Side-chain edits to a minibinder against CutA

The site on CutA, a bacterial divalent-cation tolerance protein, posed a problem of mixed chemistry. Acidic and basic side chains lay close together, beside prolines, aromatic rings and exposed backbone, so a binder had to cover nonpolar surface while accommodating charges of both signs. All structures and outcomes here were model predictions, untested by experiment.

Target sequence: MSSRKIVLAYCTFPDRETAARICEILVREGTIACANVTTPHLAIYAWQGQVHKEEESAAWLKTTTTKKAALKERIRAIHPYQNPCLIFLDICDGLPDFLKWVYVQSL

Starting design, an 86-residue minibinder and the first lead: GKKKKLKKLREKFAKRKIKDSVKFLKLLRDGKKEELDKYAFALDYFGIRSPEDAEKMKKKIKNMSDEELAKFAKKAVKEYMEKHPR

Trial 1. Status of Lys17 to Ile with Arg49 to Leu: predicted affinity fell far below the starting design's. The binder's Lys17, in helix 1, had hydrogen-bonded to the backbone of target Ala77, and its loop residue Arg49 had formed salt bridges with target Asp15 and Glu17. Aliphatic replacements could supply neither interaction. The variant could not be placed reliably on the target, and the two effects were not separable here.

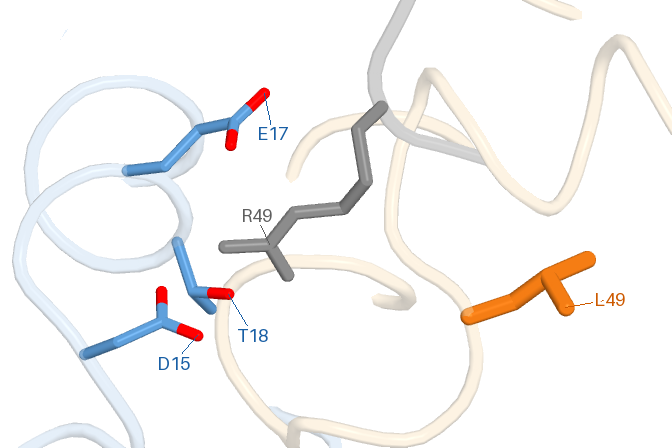
Arg49 to Leu, overlaid on the earlier design's pose near target Asp15, Glu17 and Thr18, with the old side chain gray, the new one orange and target residues blue. Dashes in these pictures mark polar contacts in a single prediction; the text counts only contacts that most of the models share.

Trial 2. The edits were Tyr80 to Glu and Arg86 to Gln. Relative to the current lead, predicted affinity was lowered. The binder's Tyr80, in helix 5, had rested on target Pro80, while its terminal Arg86 had lain against target Tyr45 and paired with Glu56. No dependable pose emerged. Losing either the ring or the positive charge could have been responsible.

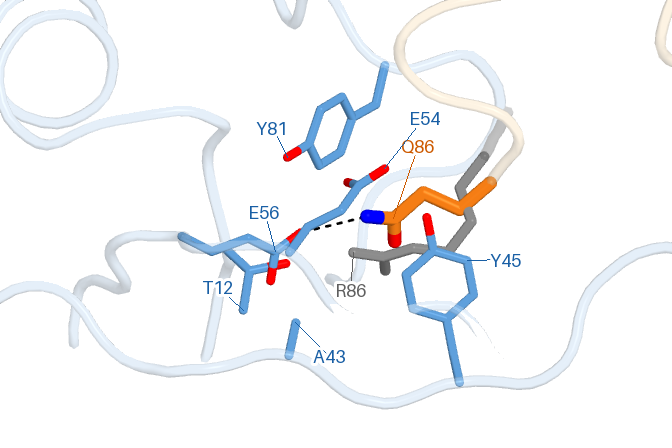
Arg86 to Gln, with target Tyr45, Glu54, Glu56 and Tyr81.

Trial 3. With Lys17 to Ile alone, the modelled complex seemed about as tightly bound, and the lead was unchanged. Ile17 lost the hydrogen bond to target Ala77 and found no lasting partner, while binder Ala40 settled against target Ile78. The lysine thus appeared dispensable, which pointed to Arg49 to Leu, or the combination, as the problem in trial 1.

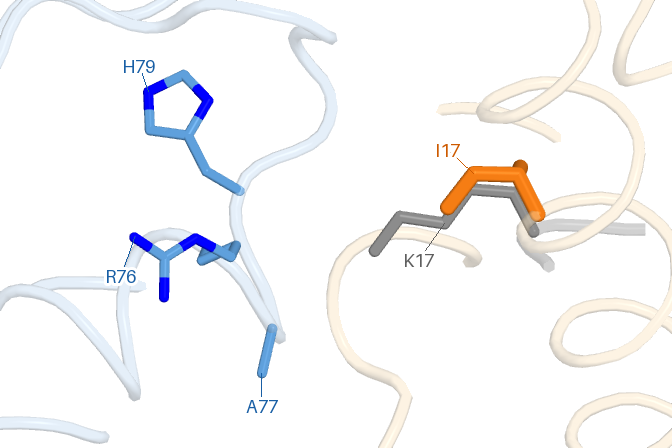
Lys17 to Ile, with target Arg76, Ala77 and His79.

Trial 4. With Tyr80 to Met in place, the binder was predicted to underperform the current lead. Its position on the target became uncertain. Methionine was nonpolar but flexible, and probably a poor substitute for a flat aromatic face against target Pro80.

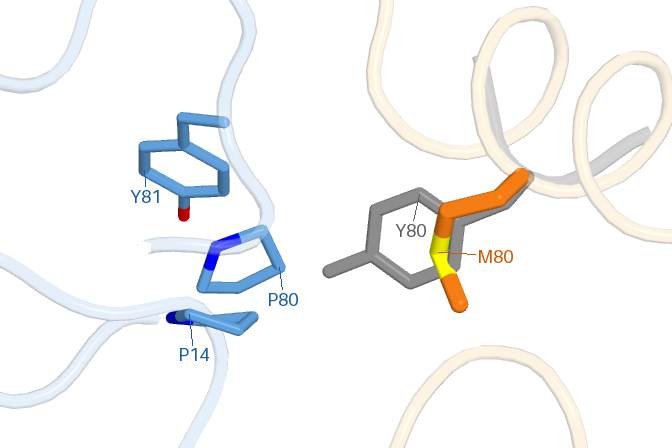
Tyr80 to Met, with target Pro14, Pro80 and Tyr81.

Trial 5. Status of Asp44 to Glu: predicted affinity diminished versus the current lead. The binder's Asp44, in helix 3, had touched target Thr18 and Pro80, hydrogen-bonded to Thr18 and paired with Arg21, although it sat near the like charge of Asp15. The variant had no trustworthy pose. Since the charge was preserved, the extra methylene may have been too long for this spot.

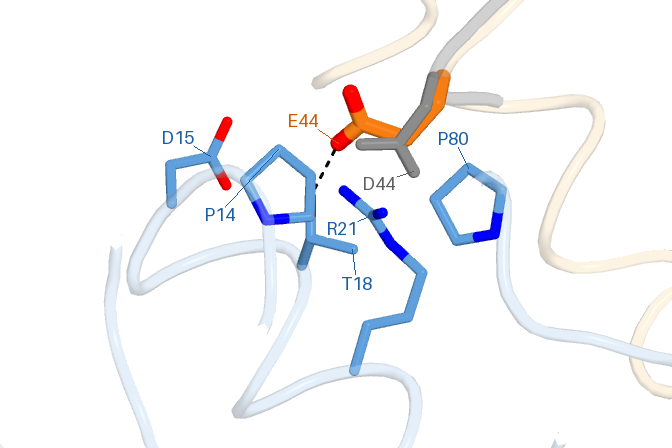
Asp44 to Glu, with target Asp15, Thr18, Arg21 and Pro80.

Trial 6. The edit was Lys17 to Arg. Relative to the current lead, predicted affinity was raised greatly, and this variant became the lead. Where lysine had reached the backbone of target Ala77, arginine hydrogen-bonded to the backbone of Arg76 and His79. Its broad guanidinium group, rich in donors, probably suited the carbonyls exposed where this target helix ended.

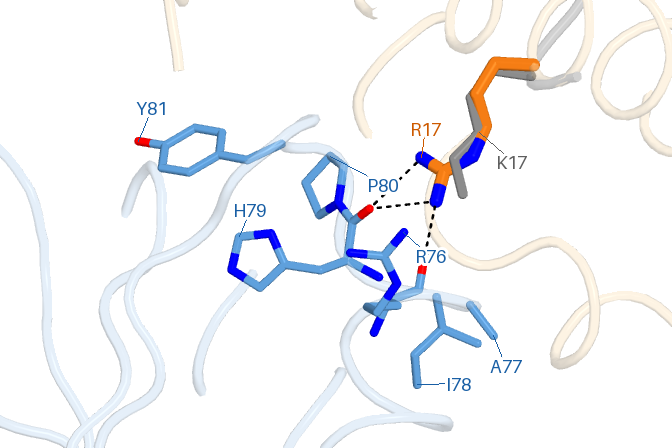
Lys17 to Arg, with target Arg76, Ala77, Ile78 and His79.

Trial 7. With Asp44 to Thr, the modelled complex seemed about as tightly bound, so the edit was not kept. Thr44 hydrogen-bonded to target Thr18 and Arg21 and stayed against Pro80, while the backbone of binder Ile48 gained a hydrogen bond to Arg21. The salt bridge to Arg21 vanished, but so did the repulsion from Asp15, and these changes may have cancelled.

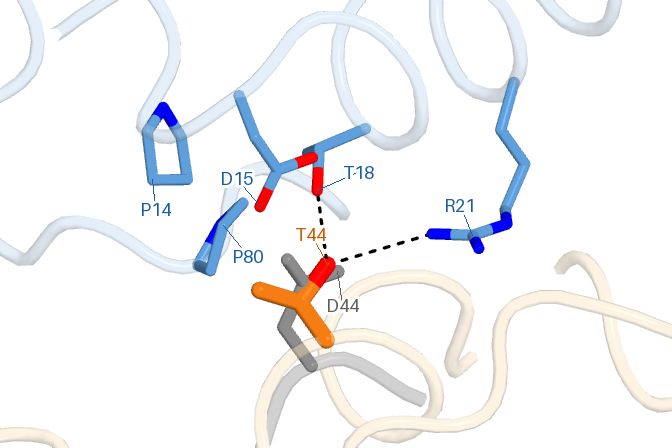
Asp44 to Thr, with target Asp15, Thr18, Arg21 and Pro80.

Trial 8. With Arg17 to Val and Phe41 to Val in place, the binder was predicted to fall far short of the current lead. Val17 made no persistent contact with the target. In helix 3, Val41 still touched target Ile78, but lacked the phenylalanine's contact with Pro80 and its backbone hydrogen bond to Ile78. Binder Tyr80 also left Pro80. New contacts from binder Arg10 and Arg16 evidently did not compensate, and neither edit could be blamed alone.

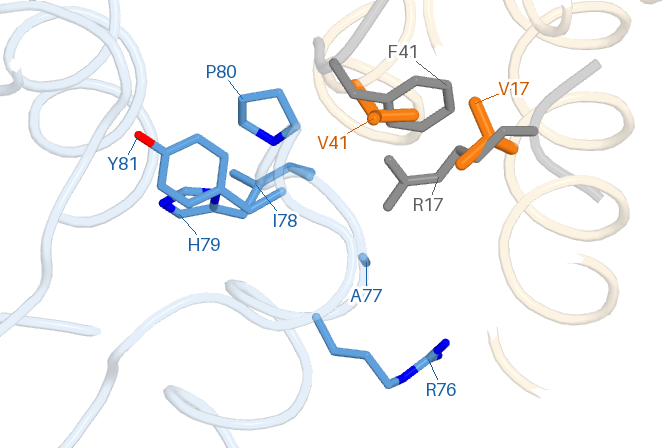
Arg17 to Val and Phe41 to Val, with target Arg76, Ile78, His79 and Pro80.

Trial 9. Status of Leu43 to Phe: predicted affinity improved over the current lead, and the edit was carried forward. Both side chains, projecting from binder helix 3, lay against target Arg21. The unchanged partner left the gain unexplained, although an aromatic ring could plausibly offer arginine a cation–π interaction that leucine could not.

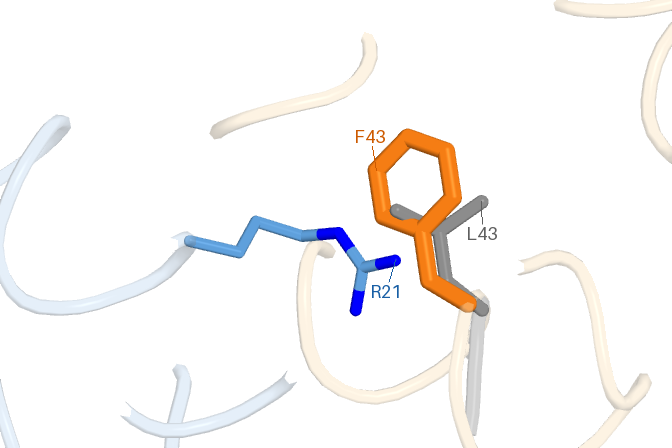
Leu43 to Phe, with target Arg21.

Trial 10. The edits were Asp37 to Glu and Arg86 to Tyr. Relative to the current lead, predicted affinity was lowered. In binder helix 2, Glu37 preserved the contact with target Ile25 and the salt bridge to Arg28. Tyr86 kept the backbone hydrogen bonds to target Gln82 and Asn83 and touched target Tyr45 and Tyr81, but gave up the salt bridge to Glu56. That loss was the likelier cause, though it was not isolated.

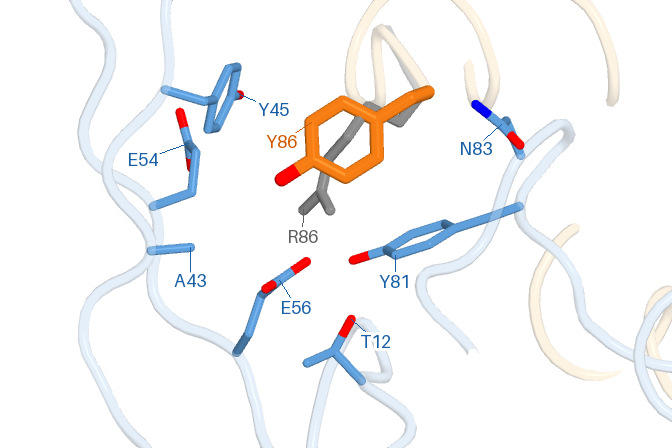
Arg86 to Tyr, with target Tyr45, Glu56, Tyr81 and Asn83.

Trial 11. With Asp44 to Thr and Tyr80 to Phe, the modelled complex seemed more tightly bound, and both edits entered the lead. Thr44 held on to target Thr18 and Pro80, without the aspartate's attraction to Arg21 or repulsion from Asp15. Phe80 extended its contact from target Pro80 to Pro14 and Tyr81, and binder Phe13 regained contact with Tyr81. Shedding the hydroxyl may have let the ring sit more snugly. Thr44 had been neutral in an earlier lead, but Phe80 was never tried alone, so the gain belonged to the pair.

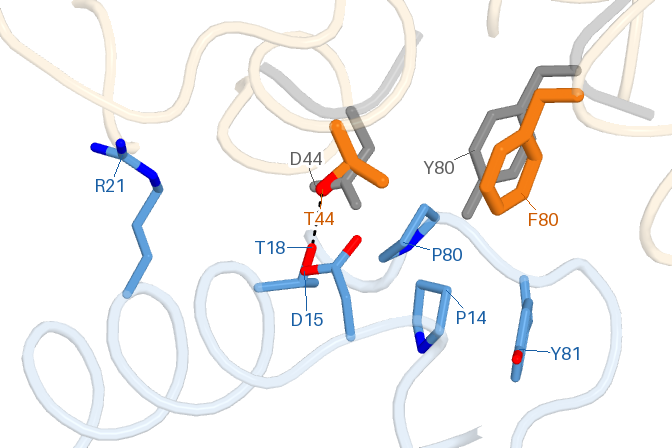
Asp44 to Thr and Tyr80 to Phe, with target Pro14, Thr18, Pro80 and Tyr81.

Trial 12. With Thr44 to Asn in place, the binder was predicted to underperform the current lead. Asn44 retained the hydrogen bond to target Thr18 and touched both Thr18 and Pro80, but binder Phe80 lost contact with target Pro14. The amide may have displaced nearby packing that the more compact threonine allowed.

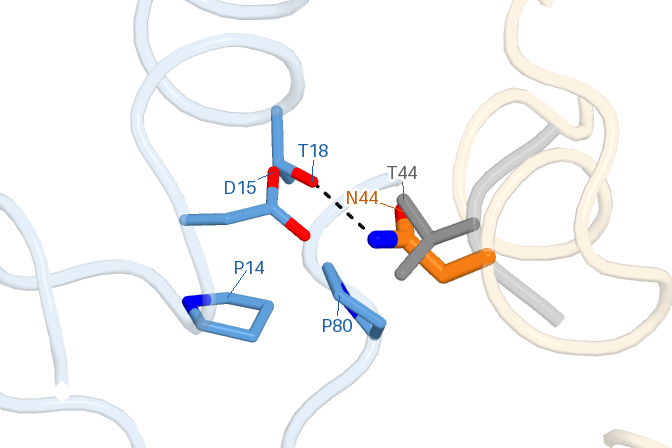
Thr44 to Asn, with target Pro14, Asp15, Thr18 and Pro80.

Trial 13. Status of Arg10 to Lys with Phe13 to Met: predicted affinity diminished versus the current lead. Both helix 1 positions still touched target Gln82, but the hydrogen bond from position 10 now involved backbone, and Met13 did not reach target Tyr81. Binder Met81 gained contact with Gln82, while binder Pro85 left target Tyr45. Lost aromatic packing or altered hydrogen bonding could each have contributed.

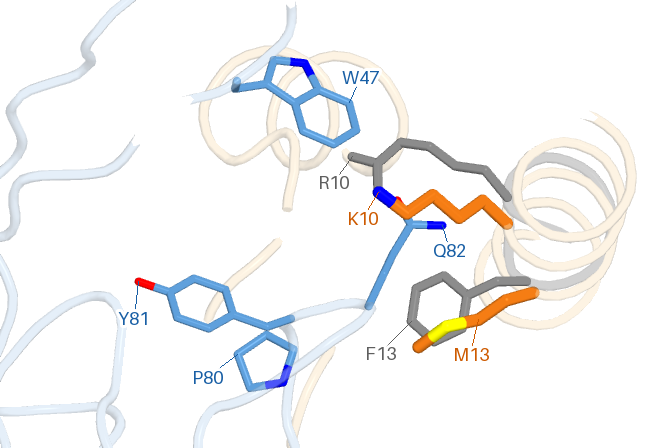
Arg10 to Lys and Phe13 to Met, with target Trp47, Tyr81 and Gln82.

Trial 14. The edit was the binder's Tyr45 to Trp, in helix 3. Relative to the current lead, predicted affinity was lowered sharply. Like tyrosine, tryptophan lay on target Pro80 and hydrogen-bonded to its backbone. Elsewhere, however, binder Phe13 lost its packing with target Tyr81, binder Arg49 with target Glu17, and binder Phe80 with target Pro14. The larger ring system may have wedged the surfaces apart.

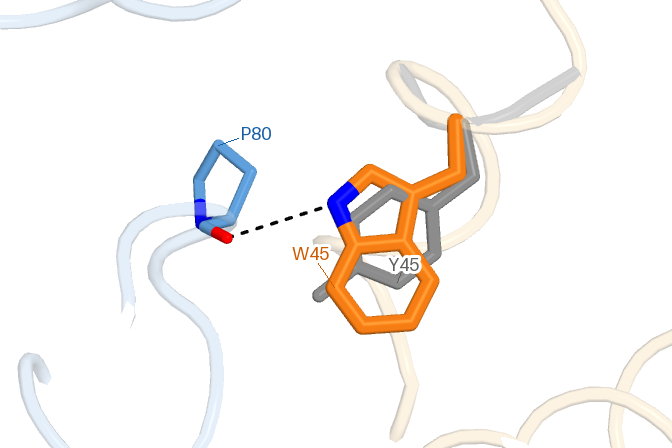
Binder Tyr45 to Trp, with target Pro80.

Trial 15. With Phe43 to Leu, the modelled complex seemed more loosely bound. Leu43 still touched target Arg21, and binder Arg17 even added a hydrogen bond to the backbone of target Ala77. This reversal agreed with trial 9 and supported a preference for the ring.

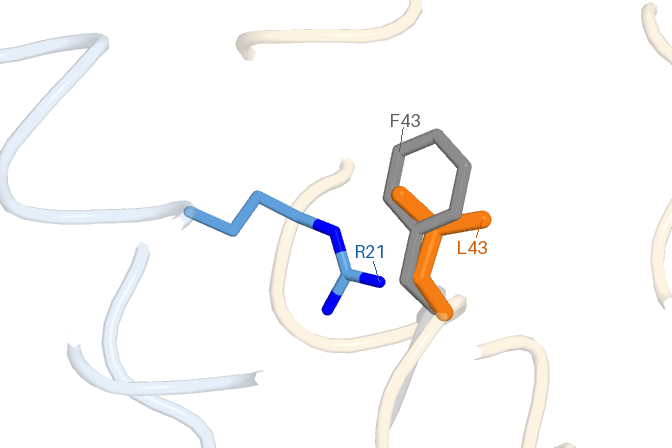
Phe43 to Leu, with target Arg21.

Trial 16. With Phe43 to Val in place, the binder was predicted to underperform the current lead. Val43 remained against target Arg21, which gained a hydrogen bond from binder Thr44, while binder Arg49 no longer nestled against target Glu17. The short side chain presumably offered the arginine less surface than the ring had.

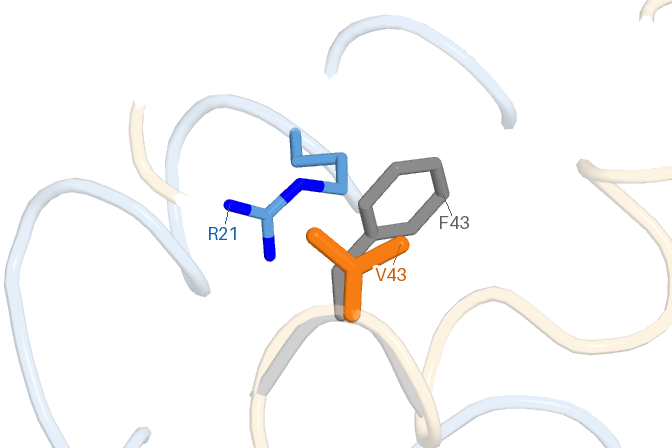
Phe43 to Val, with target Arg21.

Trial 17. Status of Ala40 to Phe: predicted affinity dropped far below the current lead's. In binder helix 3, Ala40 had only grazed target Arg21, Ile25 and Ile78, whereas Phe40 pressed against all of these and Ile22. The added contact did not explain the loss, but the ring may have crowded a space suited to a methyl group.

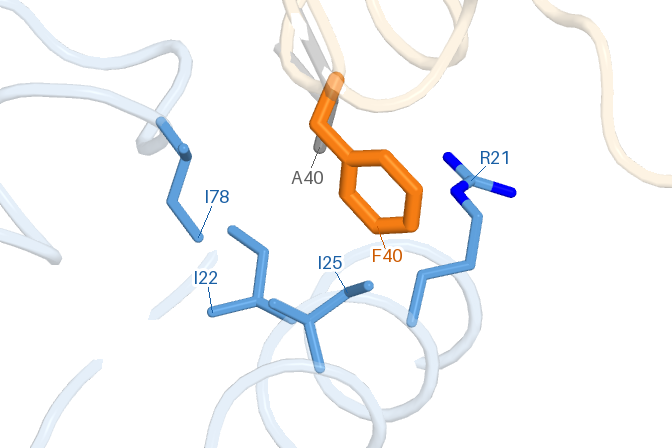
Ala40 to Phe, with target Arg21, Ile22, Ile25 and Ile78.

Trial 18. The edit was Phe43 to Ile. Relative to the current lead, predicted affinity was lowered. Contact with target Arg21 persisted, so the contacts alone gave no reason. Leucine, valine and isoleucine had now all trailed phenylalanine, suggesting that hydrophobicity was insufficient without the flat ring.

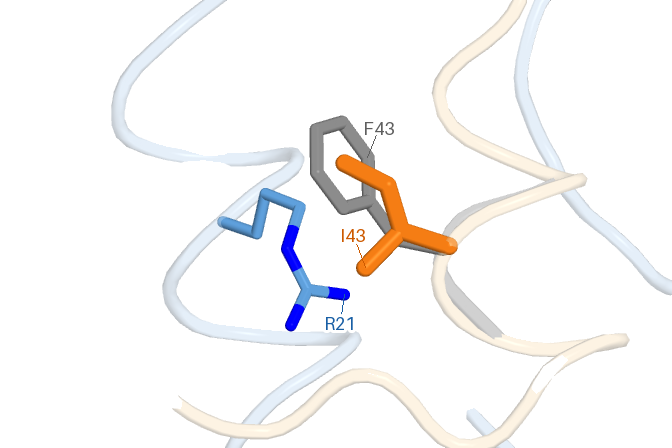
Phe43 to Ile, with target Arg21.

Trial 19. With Arg17 to His, the modelled complex seemed more loosely bound. The hydrogen bonds to the backbone of target Arg76 and His79 disappeared, and His17 found no stable replacement. Shorter and mostly uncharged, histidine probably could not span those carbonyls.

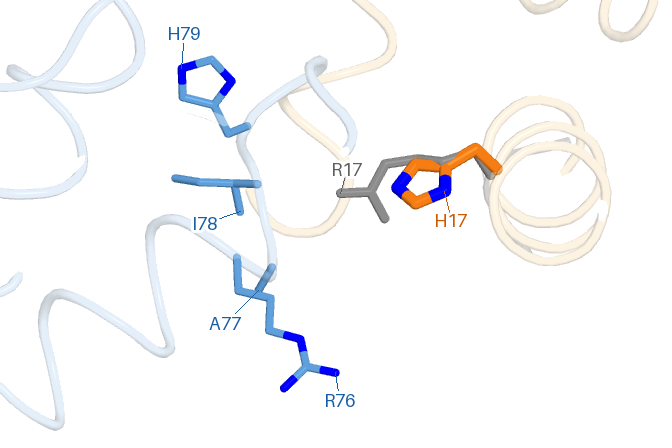
Arg17 to His, with target Arg76, Ala77, Ile78 and His79.

The best design overall came from trial 11 and carried Lys17 to Arg, Leu43 to Phe, Asp44 to Thr and Tyr80 to Phe. It was predicted to bind far better than the starting design, with a confidently modelled interface.

Final design: GKKKKLKKLREKFAKRRIKDSVKFLKLLRDGKKEELDKYAFAFTYFGIRSPEDAEKMKKKIKNMSDEELAKFAKKAVKEFMEKHPR

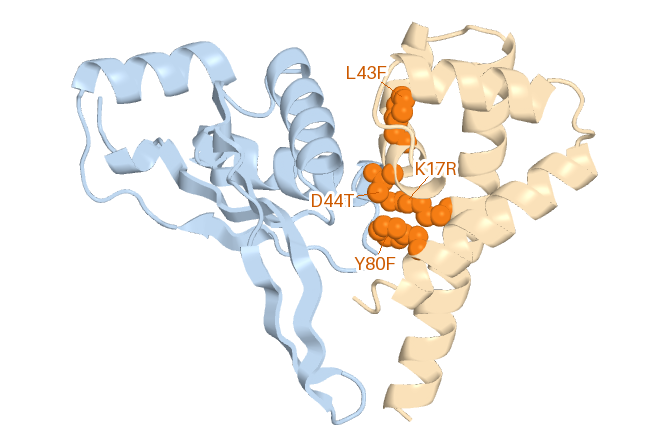
The whole final complex, with the target pale blue, the binder pale orange and the side chains that differ from the start shown as orange spheres.

The predictions favored aromatic rings around target Pro14, Pro80 and Tyr81, supplied by binder Phe13, Phe41, Tyr45 and Phe80. They favored arginine at binder position 17 for the backbone of target Arg76 and His79, phenylalanine at 43 against target Arg21, and a compact hydrogen-bonding residue such as threonine at 44, facing target Thr18. They also supported keeping binder Arg49 near target Asp15 and Glu17, Arg86 near Glu54 and Glu56, and Arg10 at Gln82, although these arginines, like Phe13 and Phe41, were changed only in paired edits.

The predictions disfavored aliphatic side chains at binder position 43, methionine at 80, glutamate or asparagine at 44, and histidine at 17. The largest predicted losses from single edits came from added bulk, so the choices most clearly to avoid were phenylalanine for the binder's Ala40 and tryptophan for its Tyr45.